Student: The target is a DUF503 domain-containing protein from Chloroflexota, possibly a single domain of it: MTTVGLLTIELYVPGVTSLKEKRGIVKPLIARVRNQFNVSVAEVEDQDQLGHTVLAVAAVSASPDYVHGLLTRVAESLADWRLDAELVDYQIDLL

The starting binder is an antibody Fv: VH: QVQLQHSGGGLEQPGGSLRISCAASGFDLRFSLMSWVRQAPGKGLQWVSTIIIQSGDTHYADSVRGRFTVSRDTSKNMVYLQMNSLRVEDTALYYCVKTRHREDFWGQGTLVTVSS VL: DIQMTQSPATLSVSPGETVTLSCRASQSIGNSLAWYRHKAGQAPMILVSGDSNLGSGAPARFSGSGYGTEFTLTITSLQSEDFAVYYCLQRDLLPFTFGQGTKVEVK

Predicted structure:
């Protein structure tokens, strides 16, 4: 049985004054998630806002528990990295 | 589903203190933006305070800064508003709010009355 | 703090009419604005956020527009439950701030 999971992440990005500065914070986060986890990740909403963005992370497996655990670890790792963005919500959906 | 349950409202004297509480369920409080919003009688909505649970960073409206403290206890899924040096103008219905991109979740509200 | 100014303060209209409410920010907030309907005795209900993204459970008759400092909420074909107070909220920079509200009342 194939399970697809979707993690939706909201980030608050305080103190940026341009979209270039925002991308300098967000793009490394996306790259780090992509490099450390077997997932697909993209910025999906609020790309044009300075202080807020929405990331989506997708994973697939035969095990629903594995998908949920993996996506939970992604969210927790973002929080632990203590970067220039703050995790202000996440939600995991198994499709 | 997201649920926010209030407790701790009541009557106080000017200069007194009161703590109001919000019990959270249905989401991961550790990684949330949580806020208090109030409405005084006959007045509009006022955003009072916010805590970013991940970092513990707090933000306050000018009218309450230095008197109110928002805090959390994630092990109990609780958010608190400690209200010190209360004034009559702090009389309001206080809402706990979970902010989300396209959805907000509001508690039922708890009444705080400050009068002599 | 970012000041939000709503107009008009009160709007008297009949059921079935189409109305437009305005909100102005003291500085650019991009599209980081939300609109709320607040009926007495109930929690406020989010109607529209961002680039006219309809809130969960909000009726399709609500639409928002605007960017930067000037924003509008349009309500087509007013229903009885729409006679309430409406607030805009900027969510760009903490602390978030509400406008003072627009009361929509039956003529």
């Amino acid at each position: 049985m194939t399970t697809v999971g979707l993690l939706t992440i909201e980030l608050y990005v305080p103190g940026v004054t341009s979209l270039k500065e925002k991308r300098g914070i967000v793009k490394p986060l996306i790259a780090r998630v992509r490099n450390q986890f077997n997932v697909s990740v993209a910025e999906v909403e609020d790309q044009d806002q300075l202080g807020h963005t929405v990331l989506a992370v997708a994973a697939v497996s035969a095990s629903p528990d594995y998908v949920h655990g993996l996506l939970t670890r992604v969210a927790e790792s973002l929080a632990d990295w203590r970067l220039d963005a703050e995790l202000v919500d996440y939600q995991i959906d198994l499709l | 589903q997201v649920q926010l349950q209030h407790s701790g409202g009541g009557l106080e004297q000017p200069g007194g203190s009161l703590r109001i509480s919000c019990a959270a369920s249905g989401f991961d409080l550790r990684f949330s933006l949580m806020s208090w919003v109030r409405q005084a009688p006959g007045k509009g909505l006022q955003w009072v305070s916010t805590i970013i649970i991940q970092s513990g960073d707090t933000h306050y409206a000018d009218s309450v800064r230095g008197r109110f403290t928002v805090s959390r206890d994630t092990s109990k899924n609780m958010v608190y508003l400690q209200m010190n040096s209360l004034r009559v103008e702090d009389t309001a219905l206080y809402y706990c709010v979970k902010t989300r991109h396209r959805e907000d979740f509001w508690g039922q509200g708890t009444l705080v009355t400050v009068s002599s | 703090d970012i000041q939000m100014t709503q107009s008009p303060a009160t709007l008297s209209v009949s059921p079935g009419e189409t109305v437009t409410l305005s909100c102005r920010a003291s500085q650019s907030i991009g599209n980081s604005l939300a609109w709320y309907r607040h009926k007495a005795g109930q929690a406020p209900m989010i109607l529209v956020s961002g680039d006219s993204n309809l809130g969960s459970g909000a009726p399709a008759r609500f639409s928002g527009s605007g960017y930067g400092t000037e924003f509008t909420l349009t309500i087509t074909s007013l229903q009885s439950e729409d006679f309430a107070v409406y607030y805009c909220l900027q969510r760009d920079l903490l602390p978030f701030t509400f406008g003072q509200g627009t009361k929509v009342e039956v003529k």

What is the site like?

Tutor: It is acidic, with hydrophobic patches. Strands supply E10, Y12, E45, H52, V54 and E86 through Y90; a helix adds E76 and A79, and a loop D46, D48 and Q49. Target residues go unprefixed, H: and L: mark the heavy and light chains, and numbering is sequential along each. All structures and binding effects here are computed, not measured.

Student: In CDR-L1, L:S32 hydrogen-bonds to Q49. Is L:S32K a downgrade?

Tutor: No, a predicted upgrade, and it becomes the working design. Lysine forms a salt bridge with D46, hydrogen-bonds to H52 and packs against Q49 and H52. Its reach and charge probably suit this acidic loop.

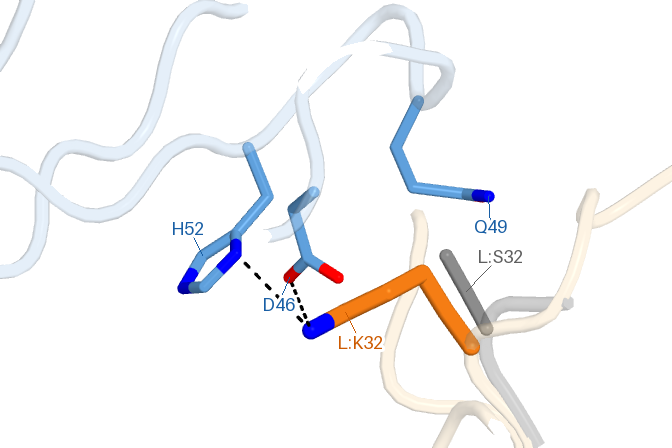
L:S32K near D46, Q49 and H52, with the old side chain gray, the new orange and target residues blue. These views use one predicted model apiece and draw its polar contacts as dashes; only those that persist from model to model count as bonds in the text.

Student: In CDR-L3, L:L94 rests against Y12 and hydrogen-bonds to it through the backbone. Does L:L94F make a better binder?

Tutor: No, a poorer one is predicted. Phenylalanine still touches Y12 but loses the hydrogen bond, perhaps because its bulk displaces the backbone.

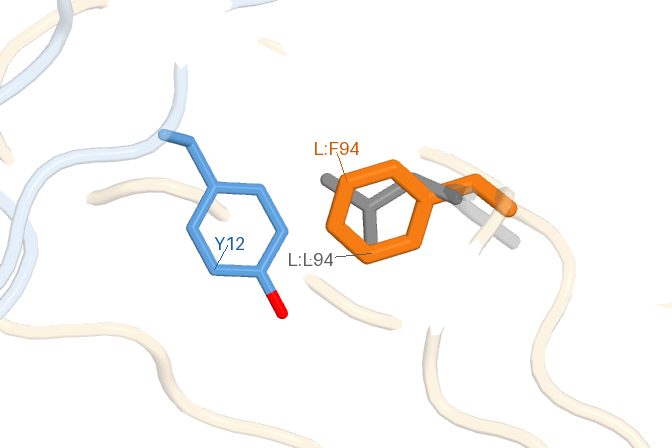
L:L94F beside Y12.

Student: H:H101, in CDR-H3, contacts E10, E45 and V54, while L:N31 hydrogen-bonds to Q49. What does H:H101R/L:N31R do?

Tutor: Predicted binding holds steady, so neither is kept. H:R101 pairs with E45 and L:R31 with D48, but these salt bridges may merely compensate for the side-chain hydrogen bonds they replace.

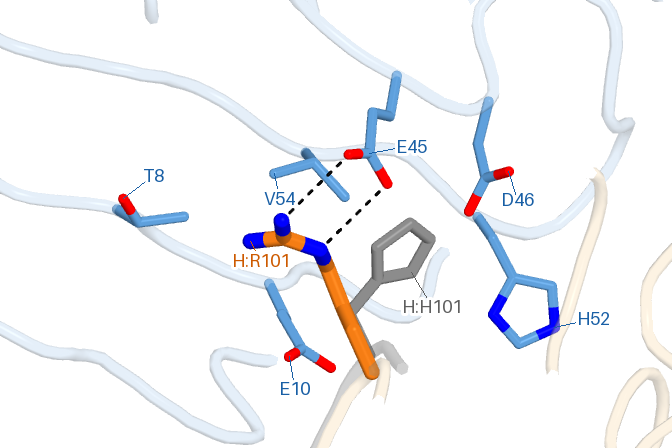
H:H101R among E10, E45, D46 and V54.

Student: In CDR-H1, H:F31 lies against E76, A79, L87 and Y90, and L:K32 bridges to D46. Is H:F31V/L:K32G a step down?

Tutor: Yes, in the model. Valine loses the helix contacts and a backbone bond to D89, while glycine gives up D46 and H52. Either loss could be responsible.

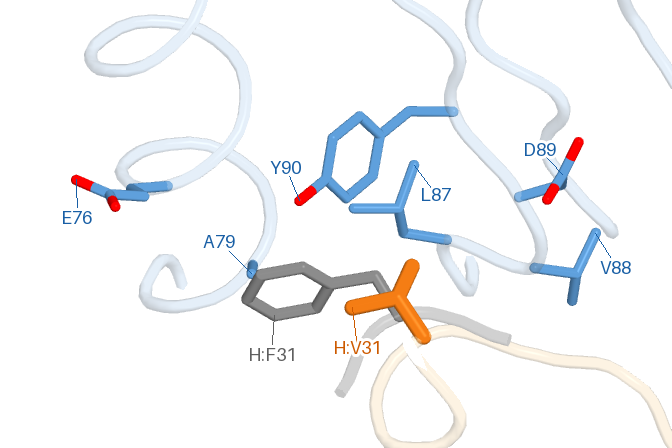
H:F31V near E76, A79, L87 and Y90.

Student: L:N31T/L:L94M alters residues bonded to Q49 and Y12, respectively. Does it bind better?

Tutor: No, it is predicted to bind worse. Threonine only grazes Q49, and methionine touches Y12 without the backbone bond. The missing hydrogen bonds are plausible causes.

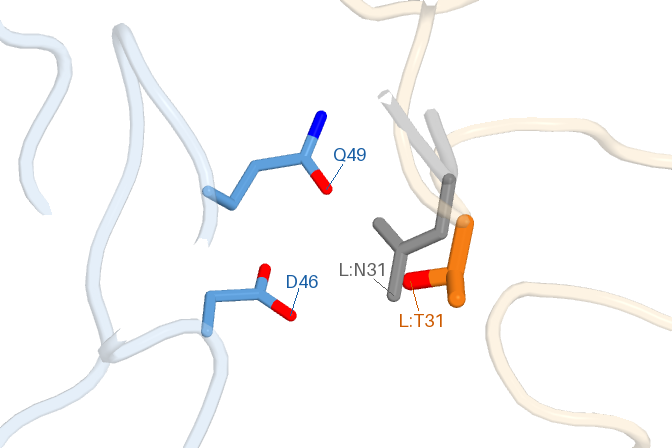
L:N31T near D46 and Q49.

Student: In CDR-H2, H:Q54 touches A79 and bonds to its backbone; H:H101 still contacts E10, E45 and V54. How does H:Q54N/H:H101R affect binding?

Tutor: It strengthens predicted binding, and both edits join the working design. Asparagine keeps the A79 bond with a shorter side chain, and arginine forms a salt bridge with E45. Charge pairing may help, though this arginine brought no gain alongside L:N31R, so neither edit earns sole credit.

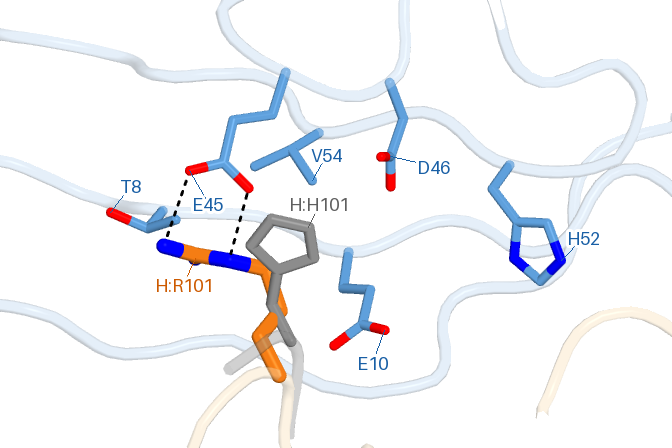
H:H101R with E10, E45, D46 and V54.

Student: L:L93 brushes Y12, beside the bond from L:L94. Is L:L93Y/L:L94F a downgrade?

Tutor: Yes, a predicted one. Tyrosine finds no lasting contact, and phenylalanine again loses the backbone bond to Y12, which may be the recurring cost.

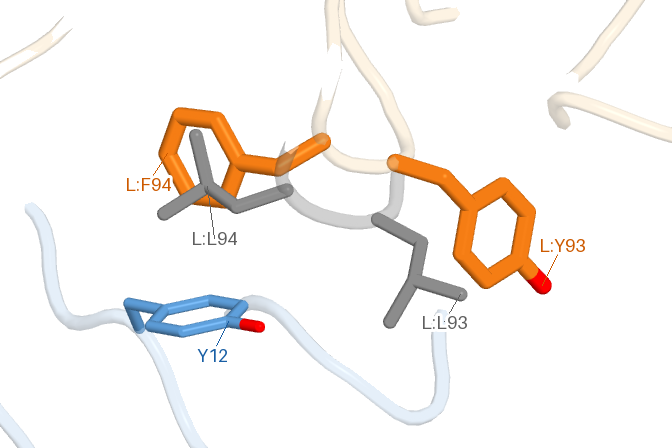
L:L93Y/L:L94F beside Y12.

Student: H:I52 sits against E86 and V88. Is H:I52H the better binder?

Tutor: No, it is modelled as far poorer. Histidine touches Y12 and E86 but leaves V88. A polar ring seems a bad substitute for a branched hydrocarbon here.

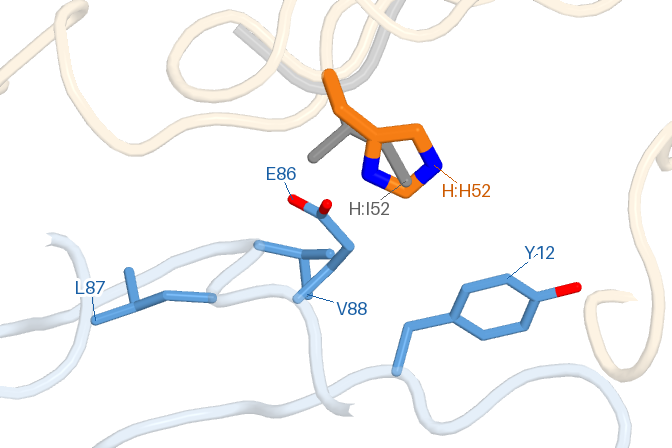
H:I52H among Y12, E86 and V88.

Student: H:R101 pairs with E45. What does H:R101I do?

Tutor: It weakens predicted binding. Isoleucine lies against E10 and V54, but that packing apparently cannot replace a polar partner for E45, which histidine and arginine both supply.

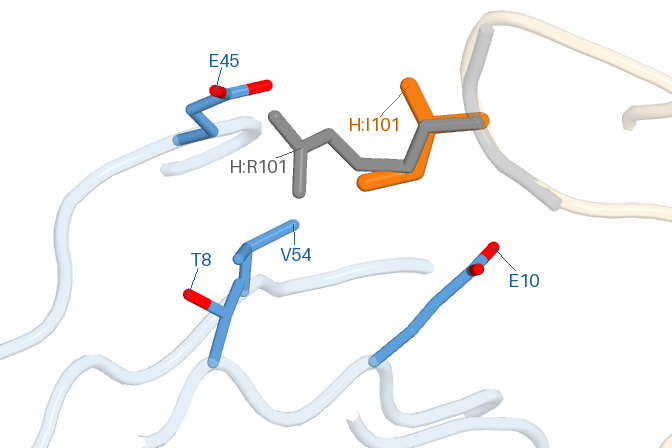
H:R101I near E10, E45 and V54.

Student: L:G30 only skims Q49. Is L:G30S a step backward?

Tutor: Yes, a large one by prediction. Serine gains a hydrogen bond to Q49, yet the backbone bonds from L:N31 to Q49 and L:L94 to Y12 disappear. The loop may need glycine's conformational freedom.

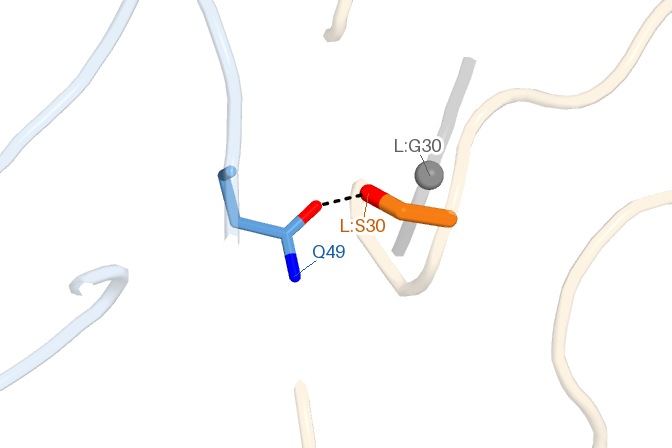
L:G30S beside Q49.

Student: H:I52 contacts E86 and V88, and H:N54 bonds to the A79 backbone. Does H:I52K/H:N54L give a better binder?

Tutor: No, a far poorer one is expected. The model cannot place it reliably, so contacts offer no explanation. Chemically, it puts a charge near V88 and removes a hydrogen-bonding side chain.

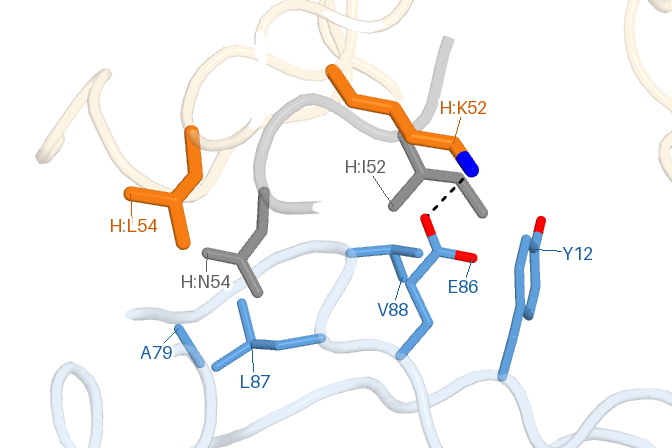
H:I52K/H:N54L near A79, E86 and V88.

Student: H:L33 packs against V88, backbone bonded to backbone, and H:D57 sits near the like-charged E86. What comes of H:L33M/H:D57R?

Tutor: Predicted binding strengthens, and both enter the working design. Methionine preserves the V88 contacts, while arginine turns repulsion from E86 into a salt bridge. That reversal is the likelier cause, though it is never tested alone.

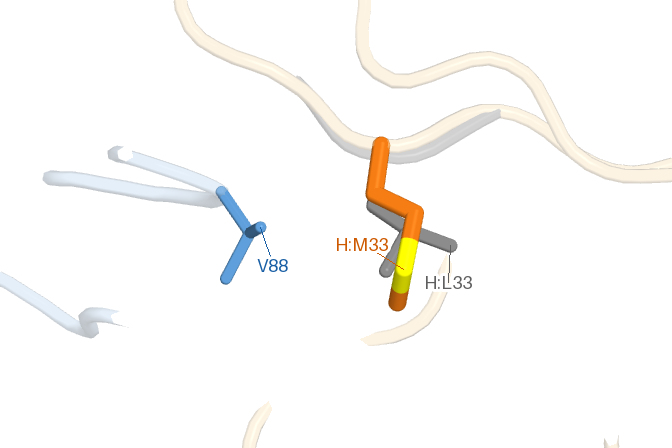
H:L33M beside V88.

Student: H:F31 spans the helix, L87 and Y90, and H:R100 pairs with D89. Is H:F31K/H:R100L a downgrade?

Tutor: Yes, a steep one in the model. Lysine retains only Y90, leucine trades D89 for V88, and H:D28 loses Y90. Lost aromatic packing and lost charge pairing could both contribute.

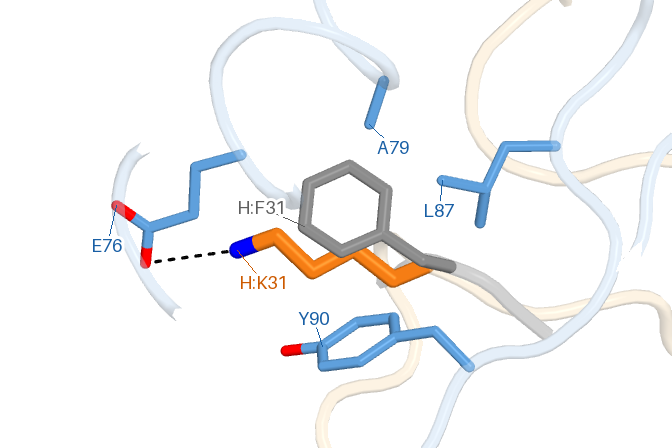
H:F31K near E76, A79, L87 and Y90.

Student: L:D92 hydrogen-bonds to the target's H52 through backbone and side chain. Is L:D92N a better binder?

Tutor: No, they are predicted to be on par, so aspartate stays. Asparagine keeps those bonds, suggesting the charge is dispensable.

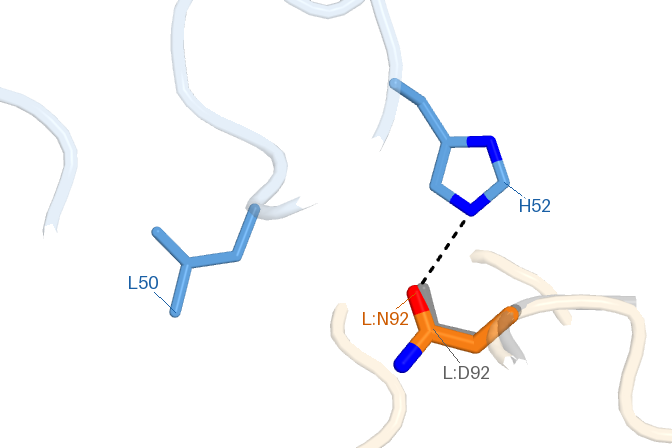
L:D92N near L50 and H52.

Student: L:K32 contacts D46 and H52, while L:L93 grazes Y12. What does L:K32N/L:L93H do?

Tutor: It sharply weakens predicted binding. The binder shifts, with asparagine bonding to Q49 and the G51 backbone, and histidine still hardly touching Y12. Losing lysine's salt bridge may matter, although H:R101 picks up D46.

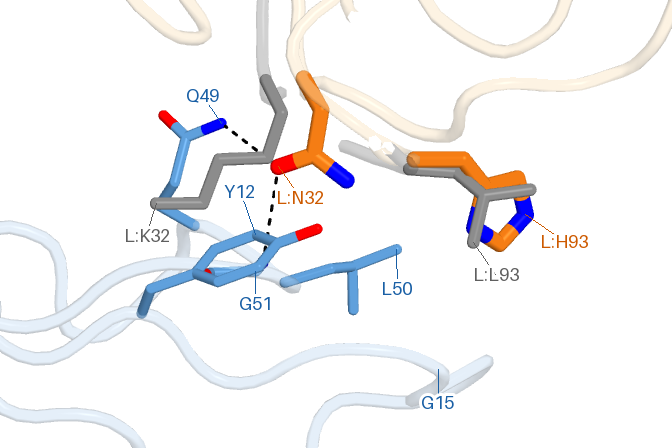
L:K32N/L:L93H near Y12, Q49 and G51, with the old binder overlaid on the new pose.

Student: L:N31 now holds Q49 through a backbone bond. Is L:N31R alone a downgrade?

Tutor: No, essentially a lateral move in the model, and it is not kept. Arginine retains that bond and pairs with D48, but framework residue L:Y67 lets go of Q49, possibly offsetting the gain.

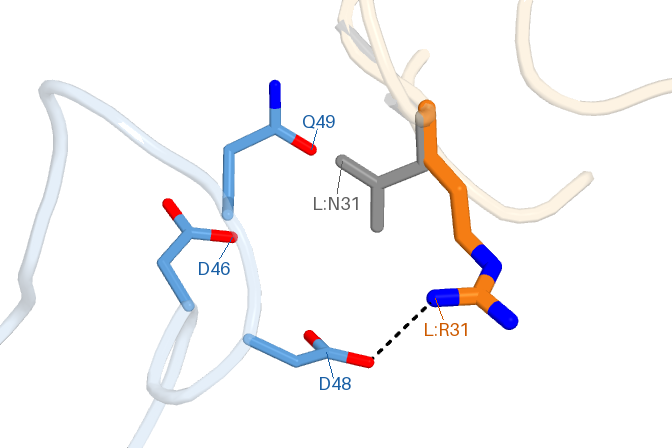
L:N31R near D46, D48 and Q49.

Student: H:T99, in CDR-H3, has no persistent target contact. Does H:T99V bind better?

Tutor: No, the predictions are level, so threonine stays. Valine is similar in size and also stays clear of the target, which probably explains it.

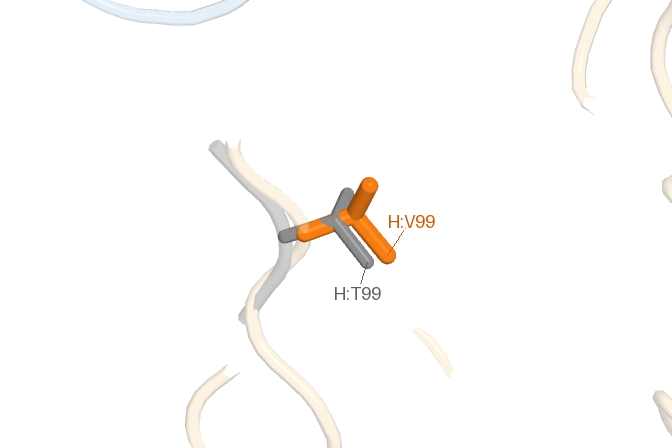
H:T99V, with no target residue close enough to draw.

Student: H:R30 forms a salt bridge with E76, and L:G30 skims Q49. What does H:R30G/L:G30L do?

Tutor: It greatly weakens predicted binding, and no dependable pose emerges to show why. Losing the E76 partner could hurt, as could replacing the glycine, judging from L:G30S.

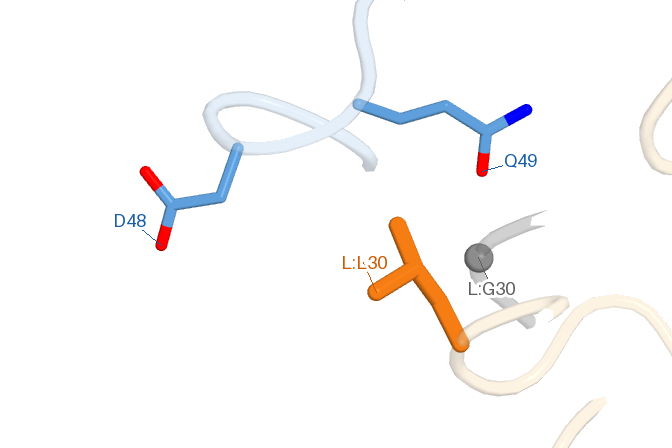
L:G30L near D48 and Q49.

Student: Which design comes out best?

Tutor: The one carrying H:L33M/H:Q54N/H:D57R/H:H101R/L:S32K, predicted to bind far better than the start, with a confidently modelled interface: VH: QVQLQHSGGGLEQPGGSLRISCAASGFDLRFSMMSWVRQAPGKGLQWVSTIIINSGRTHYADSVRGRFTVSRDTSKNMVYLQMNSLRVEDTALYYCVKTRRREDFWGQGTLVTVSS VL: DIQMTQSPATLSVSPGETVTLSCRASQSIGNKLAWYRHKAGQAPMILVSGDSNLGSGAPARFSGSGYGTEFTLTITSLQSEDFAVYYCLQRDLLPFTFGQGTKVEVK

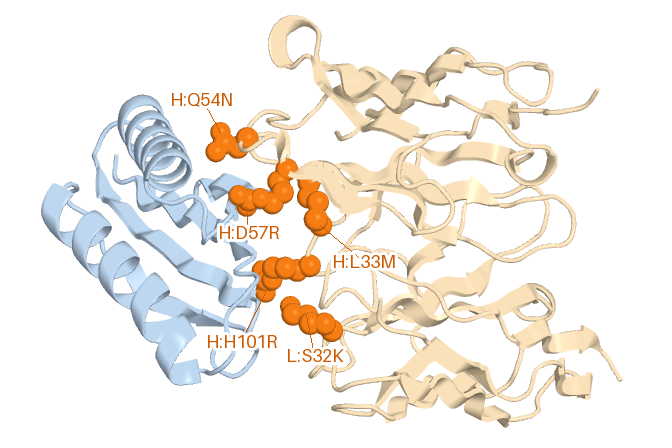
The final complex, with the target pale blue, the binder pale orange and side chains differing from the start as orange spheres.

Student: So what does this target want?

Tutor: The predictions favor positive side chains facing its acids: L:K32 at D46, H:R101 and H:R102 at E45, H:R57 at E86, H:K98 and H:R100 at D89, and H:R30 at E76. Single edits support L:K32 and H:R101; the rest are inferred from contacts or paired edits.

They also favor aromatic H:F31 between the helix and Y90, hydrophobic H:I52 and H:M33 against V88, and a hydrogen-bond donor at H:54 for the A79 backbone. In the light chain, keep glycine at L:30, leucine at L:94 beside Y12, and aspartate or asparagine at L:92 for H52.

Avoid polar replacements for H:I52, stripping charge from the salt bridges, and edits that disturb the light chain's backbone bonds. An extra contact is not enough: pairing with D48 brings no predicted gain, and serine at L:30 fares far worse despite its new hydrogen bond.